# Designing a minibinder against a Shewanella metal-binding protein

The target is a metal-binding protein from Shewanella.

Target sequence: MDSHRVLAGNGFHTSKEGETTAQVHSLVVYKDPNCGCCGKWIDYMNNHGFDAKAHDTEQLSSLKQAKGVPANVQSCHTAISSQGFVFEGHIPATYVHQFLNDTPPGAIGLAVPAMPVGSPGMEYGDQFRPYQVLLLNKDGSRSVYGEVNSLEESVL

Starting binder sequence: DERLFFEFFTFVYDVAVEGGYLSRRELQKKFDRLQKYAEYVKKSDDKDLKFSYRQAKAALEELLQ

Computed backbone of the complex, before any changes:
């Protein structure tokens, strides 16, 4: 009987042996409907190996409180991974990849407070303010996870 | 104004990082400085600038409680 009907092009790129599909990390990015820099960060993340989707909400403060984001590290958007980790603000993709690939024990996620100029989605010419990526822990502690000291580092 | 854009967002970032270590008097000075950006923010069409101003104001008000 005919068994040769092979369908290509159903959105999966076929390869010979290594059929292991690179796992794309999914992010739901909660933001105010009027946040332009949030949209830029989402586009940036989608160009750096993520599947990031916007979710507009008027209840962003309540979400941040529920997820344990301290008031003084907050930014314009809160991304939640499929595993439930929190990524607050304009974090370089390389740090989100690093965190998801080797999650520190007791961590809830990462944060970049506010919107420092030159962070992903906050580009303004050649201007740059050095900033820190903070590790957020379940016990309420936080520490420096990484330091970003140039535009080149910022967009990795 | 390009310089004012950088100055404002740098100020907001510095407040977020340092705010937990500031005295009430120092926090009040930061709040008063933030208020001086109000006219710049009002005249701008930049929605991110307006959002950041409101968020910084709310954060300082919470710390001043």
């Amino acid at each position: 009987m005919d068994s040769h009907r092979v369908l290509a092009g159903n959105g999966f790129h076929t390869s010979k042996e290594g059929e292991t599909t690179a796992q794309v990390h999914s992010l739901v990015v909660y933001k105010d409907p009027n946040c332009g820099c949030c949209g830029k960060w989402i586009d940036y993340m989608n160009n750096h190996g993520f599947d990031a989707k916007a979710h507009d909400t008027e209840q962003l403060s309540s979400l941040k409180q529920a997820k344990g984001v301290p008031a003084n590290v907050q930014s314009c958007h809160t991304a939640i991974s499929s595993q439930g980790f929190v990524f607050e603000g304009h974090i370089p993709a390389t740090y989100v990849h690093q965190f998801l690939n080797d999650t520190p024990p007791g961590a809830i996620g990462l944060a970049v407070p506010a919107m420092p100029v030159g962070s992903p989605g906050m580009e303004y010419g050649d201007q740059f303010r050095p900033y820190q990526v903070l590790l957020l822990n379940k016990d309420g502690s936080r520490s420096v996870y990484g330091e970003v000291n140039s535009l080149e580092e910022s967009v990795l | 104004d390009e310089r004012l854009f950088f100055e404002f967002f740098t100020f907001v970032y510095d407040v977020a990082v340092e705010g937990g270590y500031l005295s009430r008097r120092e926090l009040q000075k930061k709040f008063d400085r933030l208020q001086k950006y109000a006219e710049y923010v009002k005249k701008s069409d930049d929605k991110d600038l307006k959002f950041s101003y409101r968020q910084a104001k709310a954060a300082l008000e919470e710390l001043l409680q």

All structures and binding outcomes described here are computed predictions, not laboratory measurements.

1. The binder's Asp48, in helix 3, rests against the target's Gly36 and Cys37 and hydrogen-bonds to their backbone. Can an Asp48 to Pro variant out-bind the starting design, our first reference? No, it is predicted to fall far short, and the reference stays. No reliable binding pose emerges. Proline cannot make those side-chain hydrogen bonds and may also distort the helix, either of which could explain the loss.

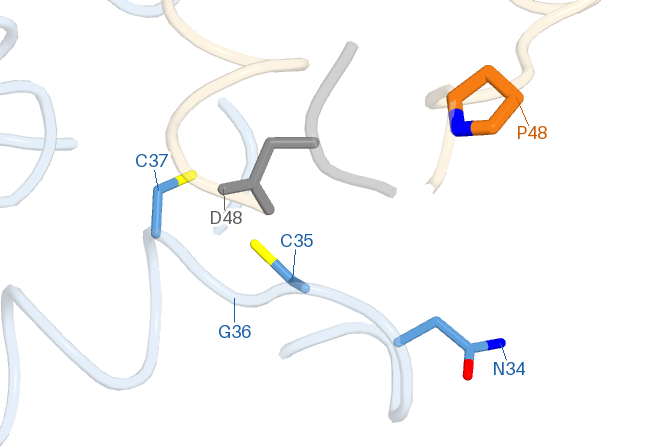
Asp48 to Pro, overlaid on the earlier design's pose, with the old side chain in gray, the new one in orange, and target residues Asn34 through Cys37 in blue. Each close-up shows one of several predicted models, with close polar atoms joined by dashes; the description keeps to bonds found in a majority of the models.

2. The binder's Ala16, in helix 1, grazes the target's Asn72, Pro113 and Ala114, while Gln55, in helix 3, hydrogen-bonds to the backbone of target Ser75. How would a version differing only by Ala16 to Lys and Gln55 to Leu compare? Its predicted affinity is roughly unchanged, and neither mutation is kept. Lys16 hydrogen-bonds to the target's Ala71 backbone and lies against Asn72 and Ala114, while Leu55 meets target Met115. Gains and losses may cancel, or both mutations may matter little.

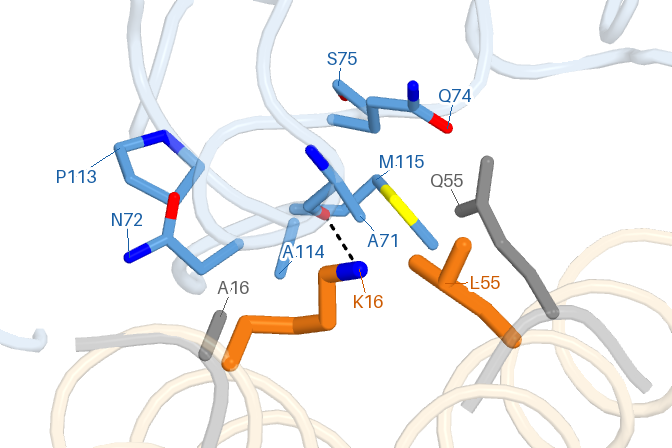
Ala16 to Lys and Gln55 to Leu, with target residues including Ala71, Asn72, Ser75 and Met115.

3. In binder helix 1, Phe6 nestles against the target's Val117, Gln127, Phe128 and Arg129, and Gly20 skims Asn72. How does binding shift, if at all, with Phe6 to Trp and Gly20 to Asn? It shifts downward in the prediction, so the reference stands. Trp6 keeps only Val117 and Gln127, binder Phe9 loses Val117, and Asn20 just brushes the target's Asn72 and Arg142. The larger ring may fit poorly, though the two mutations are not tested separately.

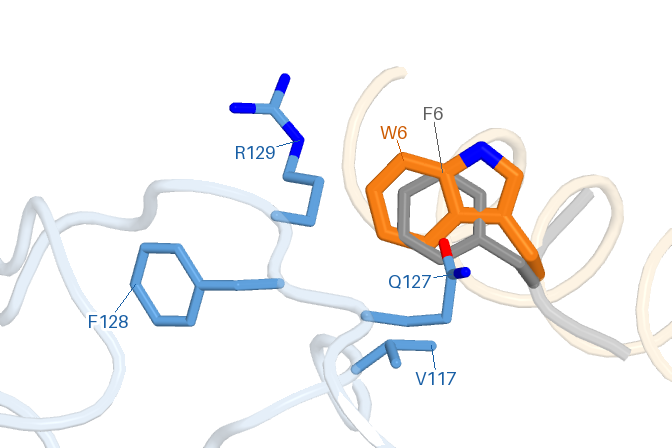
Phe6 to Trp beside the target's Val117, Gln127, Phe128 and Arg129.

4. The binder's Glu2, early in helix 1, leans on target Tyr124, and Gln55 bonds to the target's Ser75 backbone. Is binding better after Glu2 to Phe and Gln55 to Val? No, it is predicted to be far worse, and both are dropped. The variant cannot be placed on the target with confidence, so contacts offer no explanation. A bulky ring at position 2 or valine's poor fit to helices could contribute.

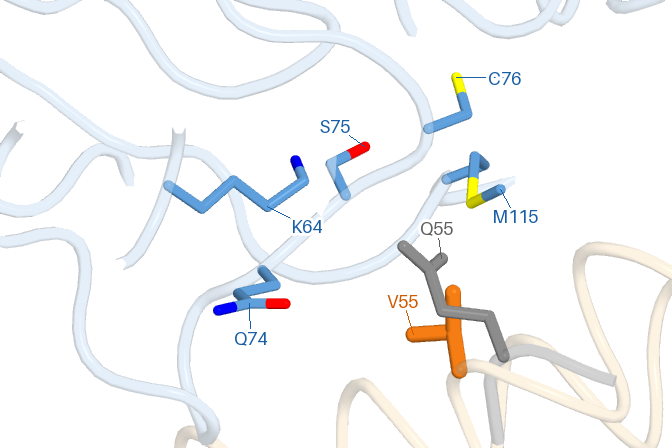
Gln55 to Val, with target residues including Gln74, Ser75, Cys76 and Met115.

5. The binder's Asp14, in helix 1, forms a salt bridge with target Arg129, while Glu2 touches target Tyr124. Do Glu2 to Gln and Asp14 to Asn together leave binding intact? No, they severely impair predicted binding, and the reference is retained. The modelled pose is too uncertain to read contacts from. Both mutations remove a negative charge, and the salt bridge is a plausible casualty, but this round cannot divide the blame.

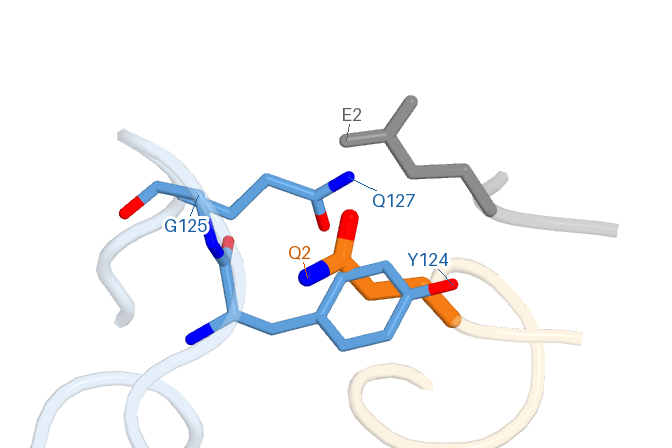
Glu2 to Gln, overlaid on the earlier design's pose, near the target's Tyr124, Gly125 and Gln127.

6. What happens to affinity with Asp14 to Asn alone, which alters the binder's salt-bridge partner for target Arg129? Predicted affinity falls, and Asp14 stays. Asn14 still hydrogen-bonds to Arg129, and farther away binder Asp48 stops resting on target Gly36. Because asparagine is nearly the same size as aspartate, the result suggests that the charge matters: a neutral hydrogen bond seems an incomplete substitute for an ion pair.

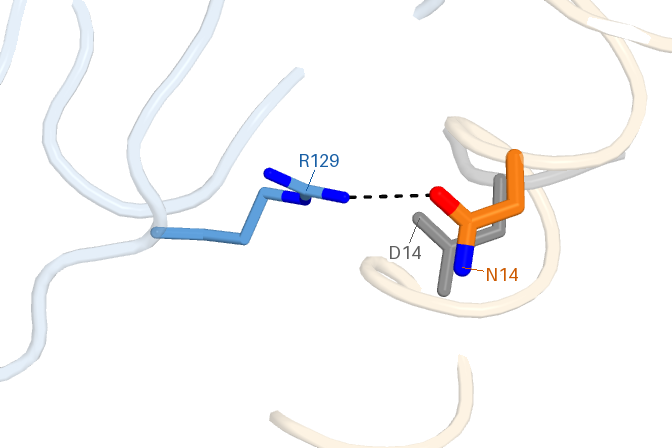
Asp14 to Asn beside the target's Arg129.

7. Can Glu2 to Leu, at the binder position lying against target Tyr124, out-bind the reference? No, it falls short in the prediction and is set aside. Leu2 still touches Tyr124, but binder Phe5 loses target Val117, and binder Asp48 no longer sits against target Gly36. The branched side chain may nudge the binder out of position, so a more hydrophobic residue beside an aromatic ring is no automatic gain.

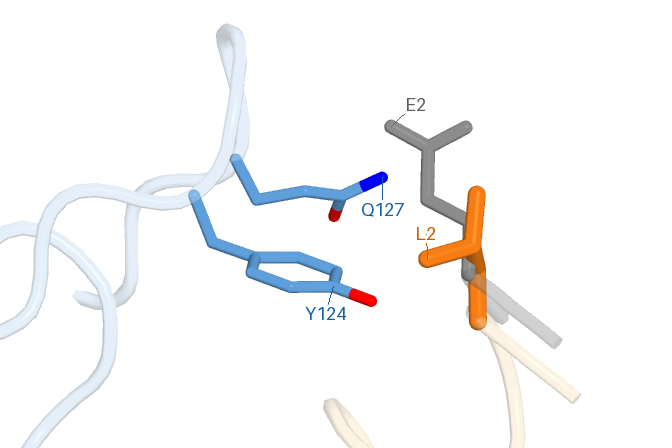
Glu2 to Leu with the target's Tyr124 and Gln127.

8. The binder's Ala16 makes only glancing contact with the target's Asn72, Pro113 and Ala114, and Ala59, in helix 3, has no consistent partner. How would a version with Ala16 to Phe and Ala59 to Gln compare? Its predicted affinity is much higher, and it becomes the reference. Phe16 presses on Asn72 and Ala114, Gln59 lightly touches the target's Ala71 and Asn72, and binder Phe51 gains target Met115. The ring plausibly fills space that alanine leaves empty, although the credit belongs to the pair.

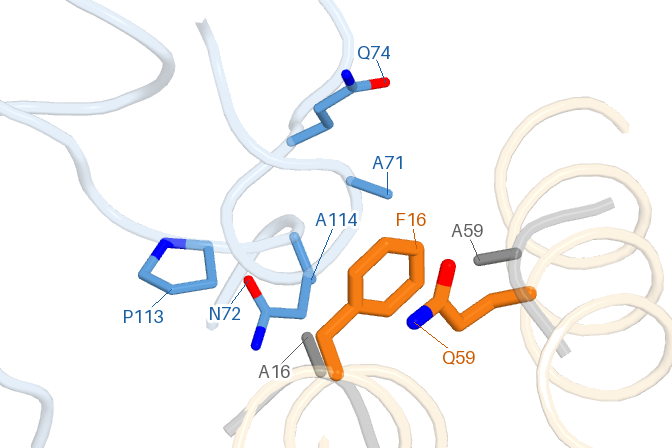
Ala16 to Phe and Ala59 to Gln among the target's Ala71, Asn72, Gln74, Pro113 and Ala114.

9. The binder's Phe51, in helix 3, now lies against the target's Cys76 and Met115. Which way, if any, does binding shift with Phe51 to Glu? It is predicted to shift sharply downward, so Phe51 remains. Glu51 finds no lasting contact with the target. These sulfur-containing side chains probably suit an aromatic ring much better than a carboxylate, which is costly to pull out of water.

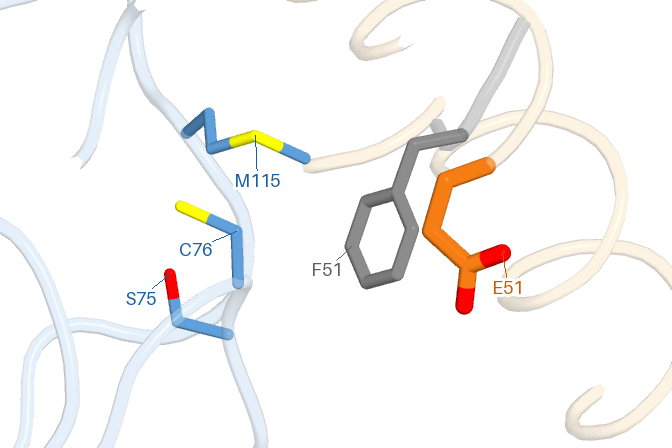
Phe51 to Glu near the target's Ser75, Cys76 and Met115.

10. The binder's Val17, in helix 1, only just reaches target Pro113. Is binding better after Val17 to Met, or not? Yes, it is predicted to be better, and this variant is the new reference. Met17 settles against the target's Pro113, Gln132 and Leu134. Its longer, flexible side chain appears to cover a largely nonpolar patch beyond valine's reach, and methionine is also more comfortable in a helix.

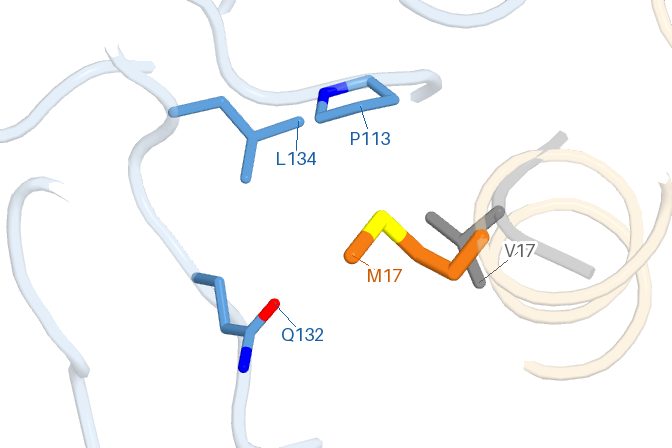
Val17 to Met with the target's Pro113, Gln132 and Leu134.

11. The binder's Phe6 spans the target's Val117, Gln127, Phe128 and Arg129. Does Phe6 to Ile leave binding intact? No, it greatly weakens predicted binding and is discarded. Ile6 holds only Val117 and Gln127, while binder Glu2 loses target Tyr124, and binder Phe5 and Phe9 both lose Val117. Tryptophan gives up the same two partners in round 3, suggesting that this site needs phenylalanine's shape as well as its hydrophobicity.

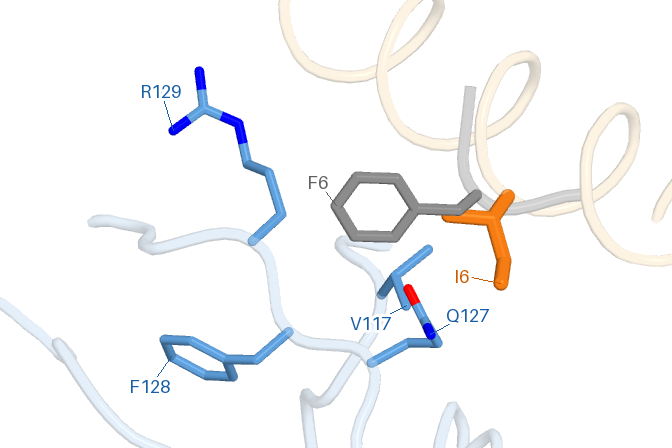
Phe6 to Ile beside the target's Val117, Gln127, Phe128 and Arg129.

12. The binder's Tyr13, in helix 1, sits among the target's Pro113, Ala114, Pro116, Arg129 and Tyr131 and hydrogen-bonds to the Gln132 backbone. What change in affinity follows Tyr13 to Trp? Predicted affinity falls steeply, and the reference is unchanged. There is no dependable pose to inspect. Tryptophan may be too broad for this site, and it lacks the hydroxyl that tyrosine offers to the target's backbone.

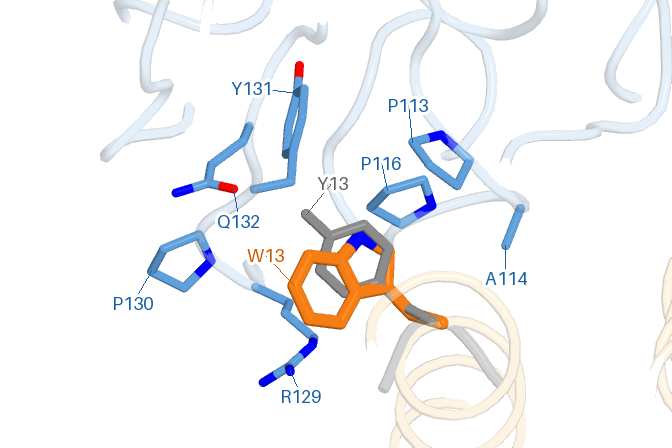
Tyr13 to Trp, with target residues including Pro113, Pro116, Arg129, Tyr131 and Gln132.

13. The binder's Phe5, in helix 1, contacts the target's Val117, Met122 and Tyr124. Can a Phe5 to Gln variant out-bind the reference? No, its modelled binding is weaker, so Phe5 is kept. Gln5 retains only Tyr124. Binder Glu2 trades Tyr124 for a backbone hydrogen bond with target Gln127, and binder Phe9 trades target Met115 for Tyr124. These rearrangements apparently fail to replace the ring's nonpolar contacts.

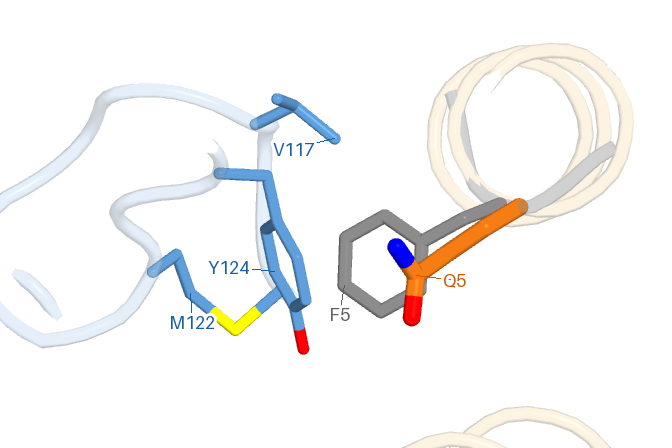
Phe5 to Gln with the target's Val117, Met122 and Tyr124.

14. The binder's Tyr13 bonds to the target's Gln132 backbone from its site by Pro113, Pro116 and Tyr131, and binder Met17 covers Pro113, Gln132 and Leu134. How would a version with Tyr13 to Phe and Met17 to Leu compare? Its predicted affinity is far below the reference's, and neither mutation is adopted. No trustworthy pose is found. Losing the tyrosine hydroxyl is a plausible cause, but leucine's shorter, branched shape could matter too.

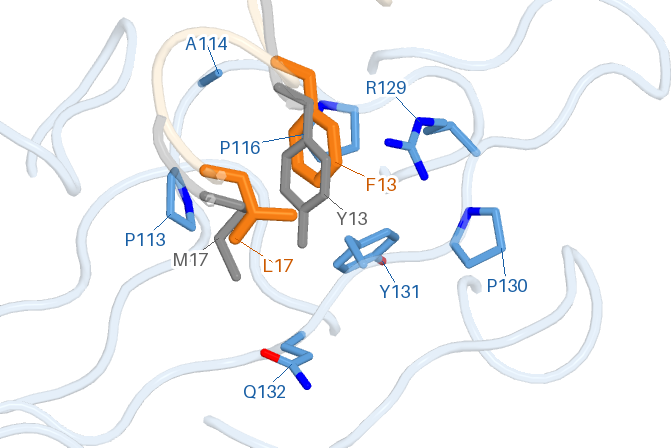
Tyr13 to Phe and Met17 to Leu, with target residues including Pro113, Pro116, Tyr131 and Gln132.

15. The binder's Glu2 still rests on target Tyr124. How does binding shift, if at all, with Glu2 to Gln alone? It hardly shifts in the prediction, and the reference stays. Gln2 keeps the Tyr124 contact, suggesting that charge is dispensable here. This points toward Asp14 to Asn as a cause of the loss in round 5, although the reference has since changed and the size of that loss remains unexplained.

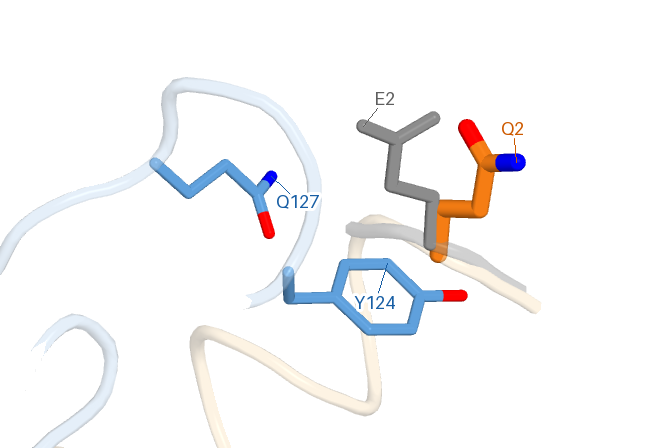
Glu2 to Gln beside the target's Tyr124 and Gln127.

16. The binder's Glu2 touches target Tyr124, while Gln55 now hydrogen-bonds to the target's backbone at Gln74 and Ser75 and leans on Ser75. Is binding better after Glu2 to Met and Gln55 to Leu? Yes, predicted binding improves, and both enter the reference. Met2 reaches the target's Tyr124 and Gln127, and Leu55 lies against its Gln74, Ser75 and Met115. Binder Phe16 gains target Val73, and both Phe16 and Met17 gain backbone hydrogen bonds with target Arg142, while binder Phe5 and Phe51 lose Val117 and Met115, respectively. Broader packing may outweigh the losses, but neither mutation can be credited alone.

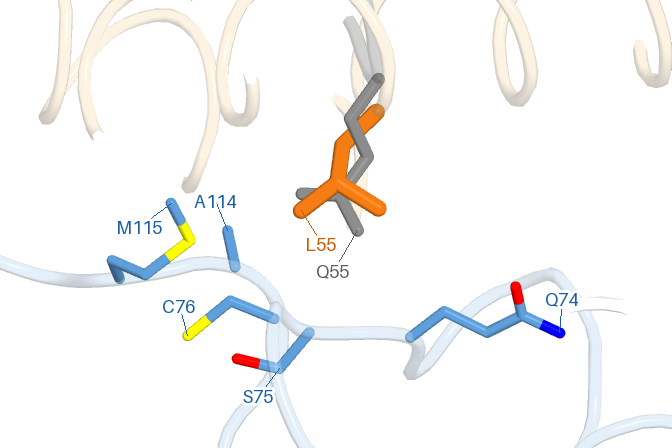
Gln55 to Leu among the target's Gln74, Ser75, Cys76, Ala114 and Met115.

The best design comes from round 16 and is predicted to bind far better than the start, with a confidently modelled interface. It carries Glu2 to Met, Ala16 to Phe, Val17 to Met, Gln55 to Leu and Ala59 to Gln.

Final binder sequence: DMRLFFEFFTFVYDVFMEGGYLSRRELQKKFDRLQKYAEYVKKSDDKDLKFSYRLAKAQLEELLQ

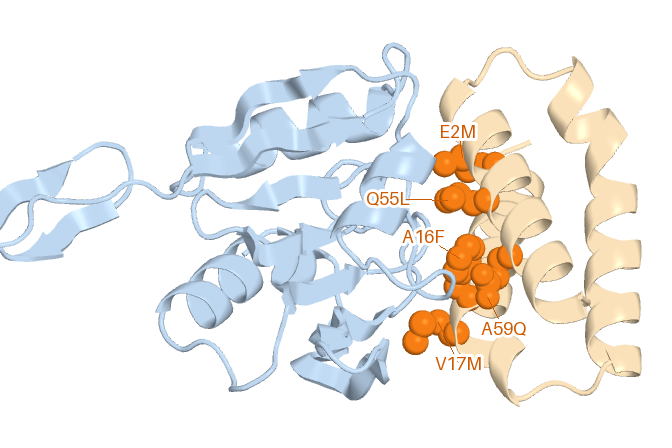
The whole final complex, with the target in pale blue, the binder in pale orange, and side chains that differ from the start as orange spheres.

Against this target, the predictions favor an aromatic face on binder helix 1. Phe5, Phe6 and Phe9 cover the target's stretch from Met115 to Arg129, Tyr13 bonds to its Gln132 backbone, and a negative charge at binder position 14 pairs with its Arg129. They also favor a long, flexible hydrophobic residue at position 17 to reach target Leu134. On binder helix 3, they favor Asp48 for backbone hydrogen bonds to the target's Gly36 and Cys37, and Phe51 against its Cys76. The binder's Phe16 with Gln59, and Met2 with Leu55, are supported only as pairs.

In the binder, the predictions argue against leucine at position 2, glutamine at 5, isoleucine at 6, tryptophan at 13, asparagine at 14, proline at 48 and glutamate at 51. Overall, they favor preserving the central rings and their polar anchors while extending side chains toward target surface at the edges of the interface.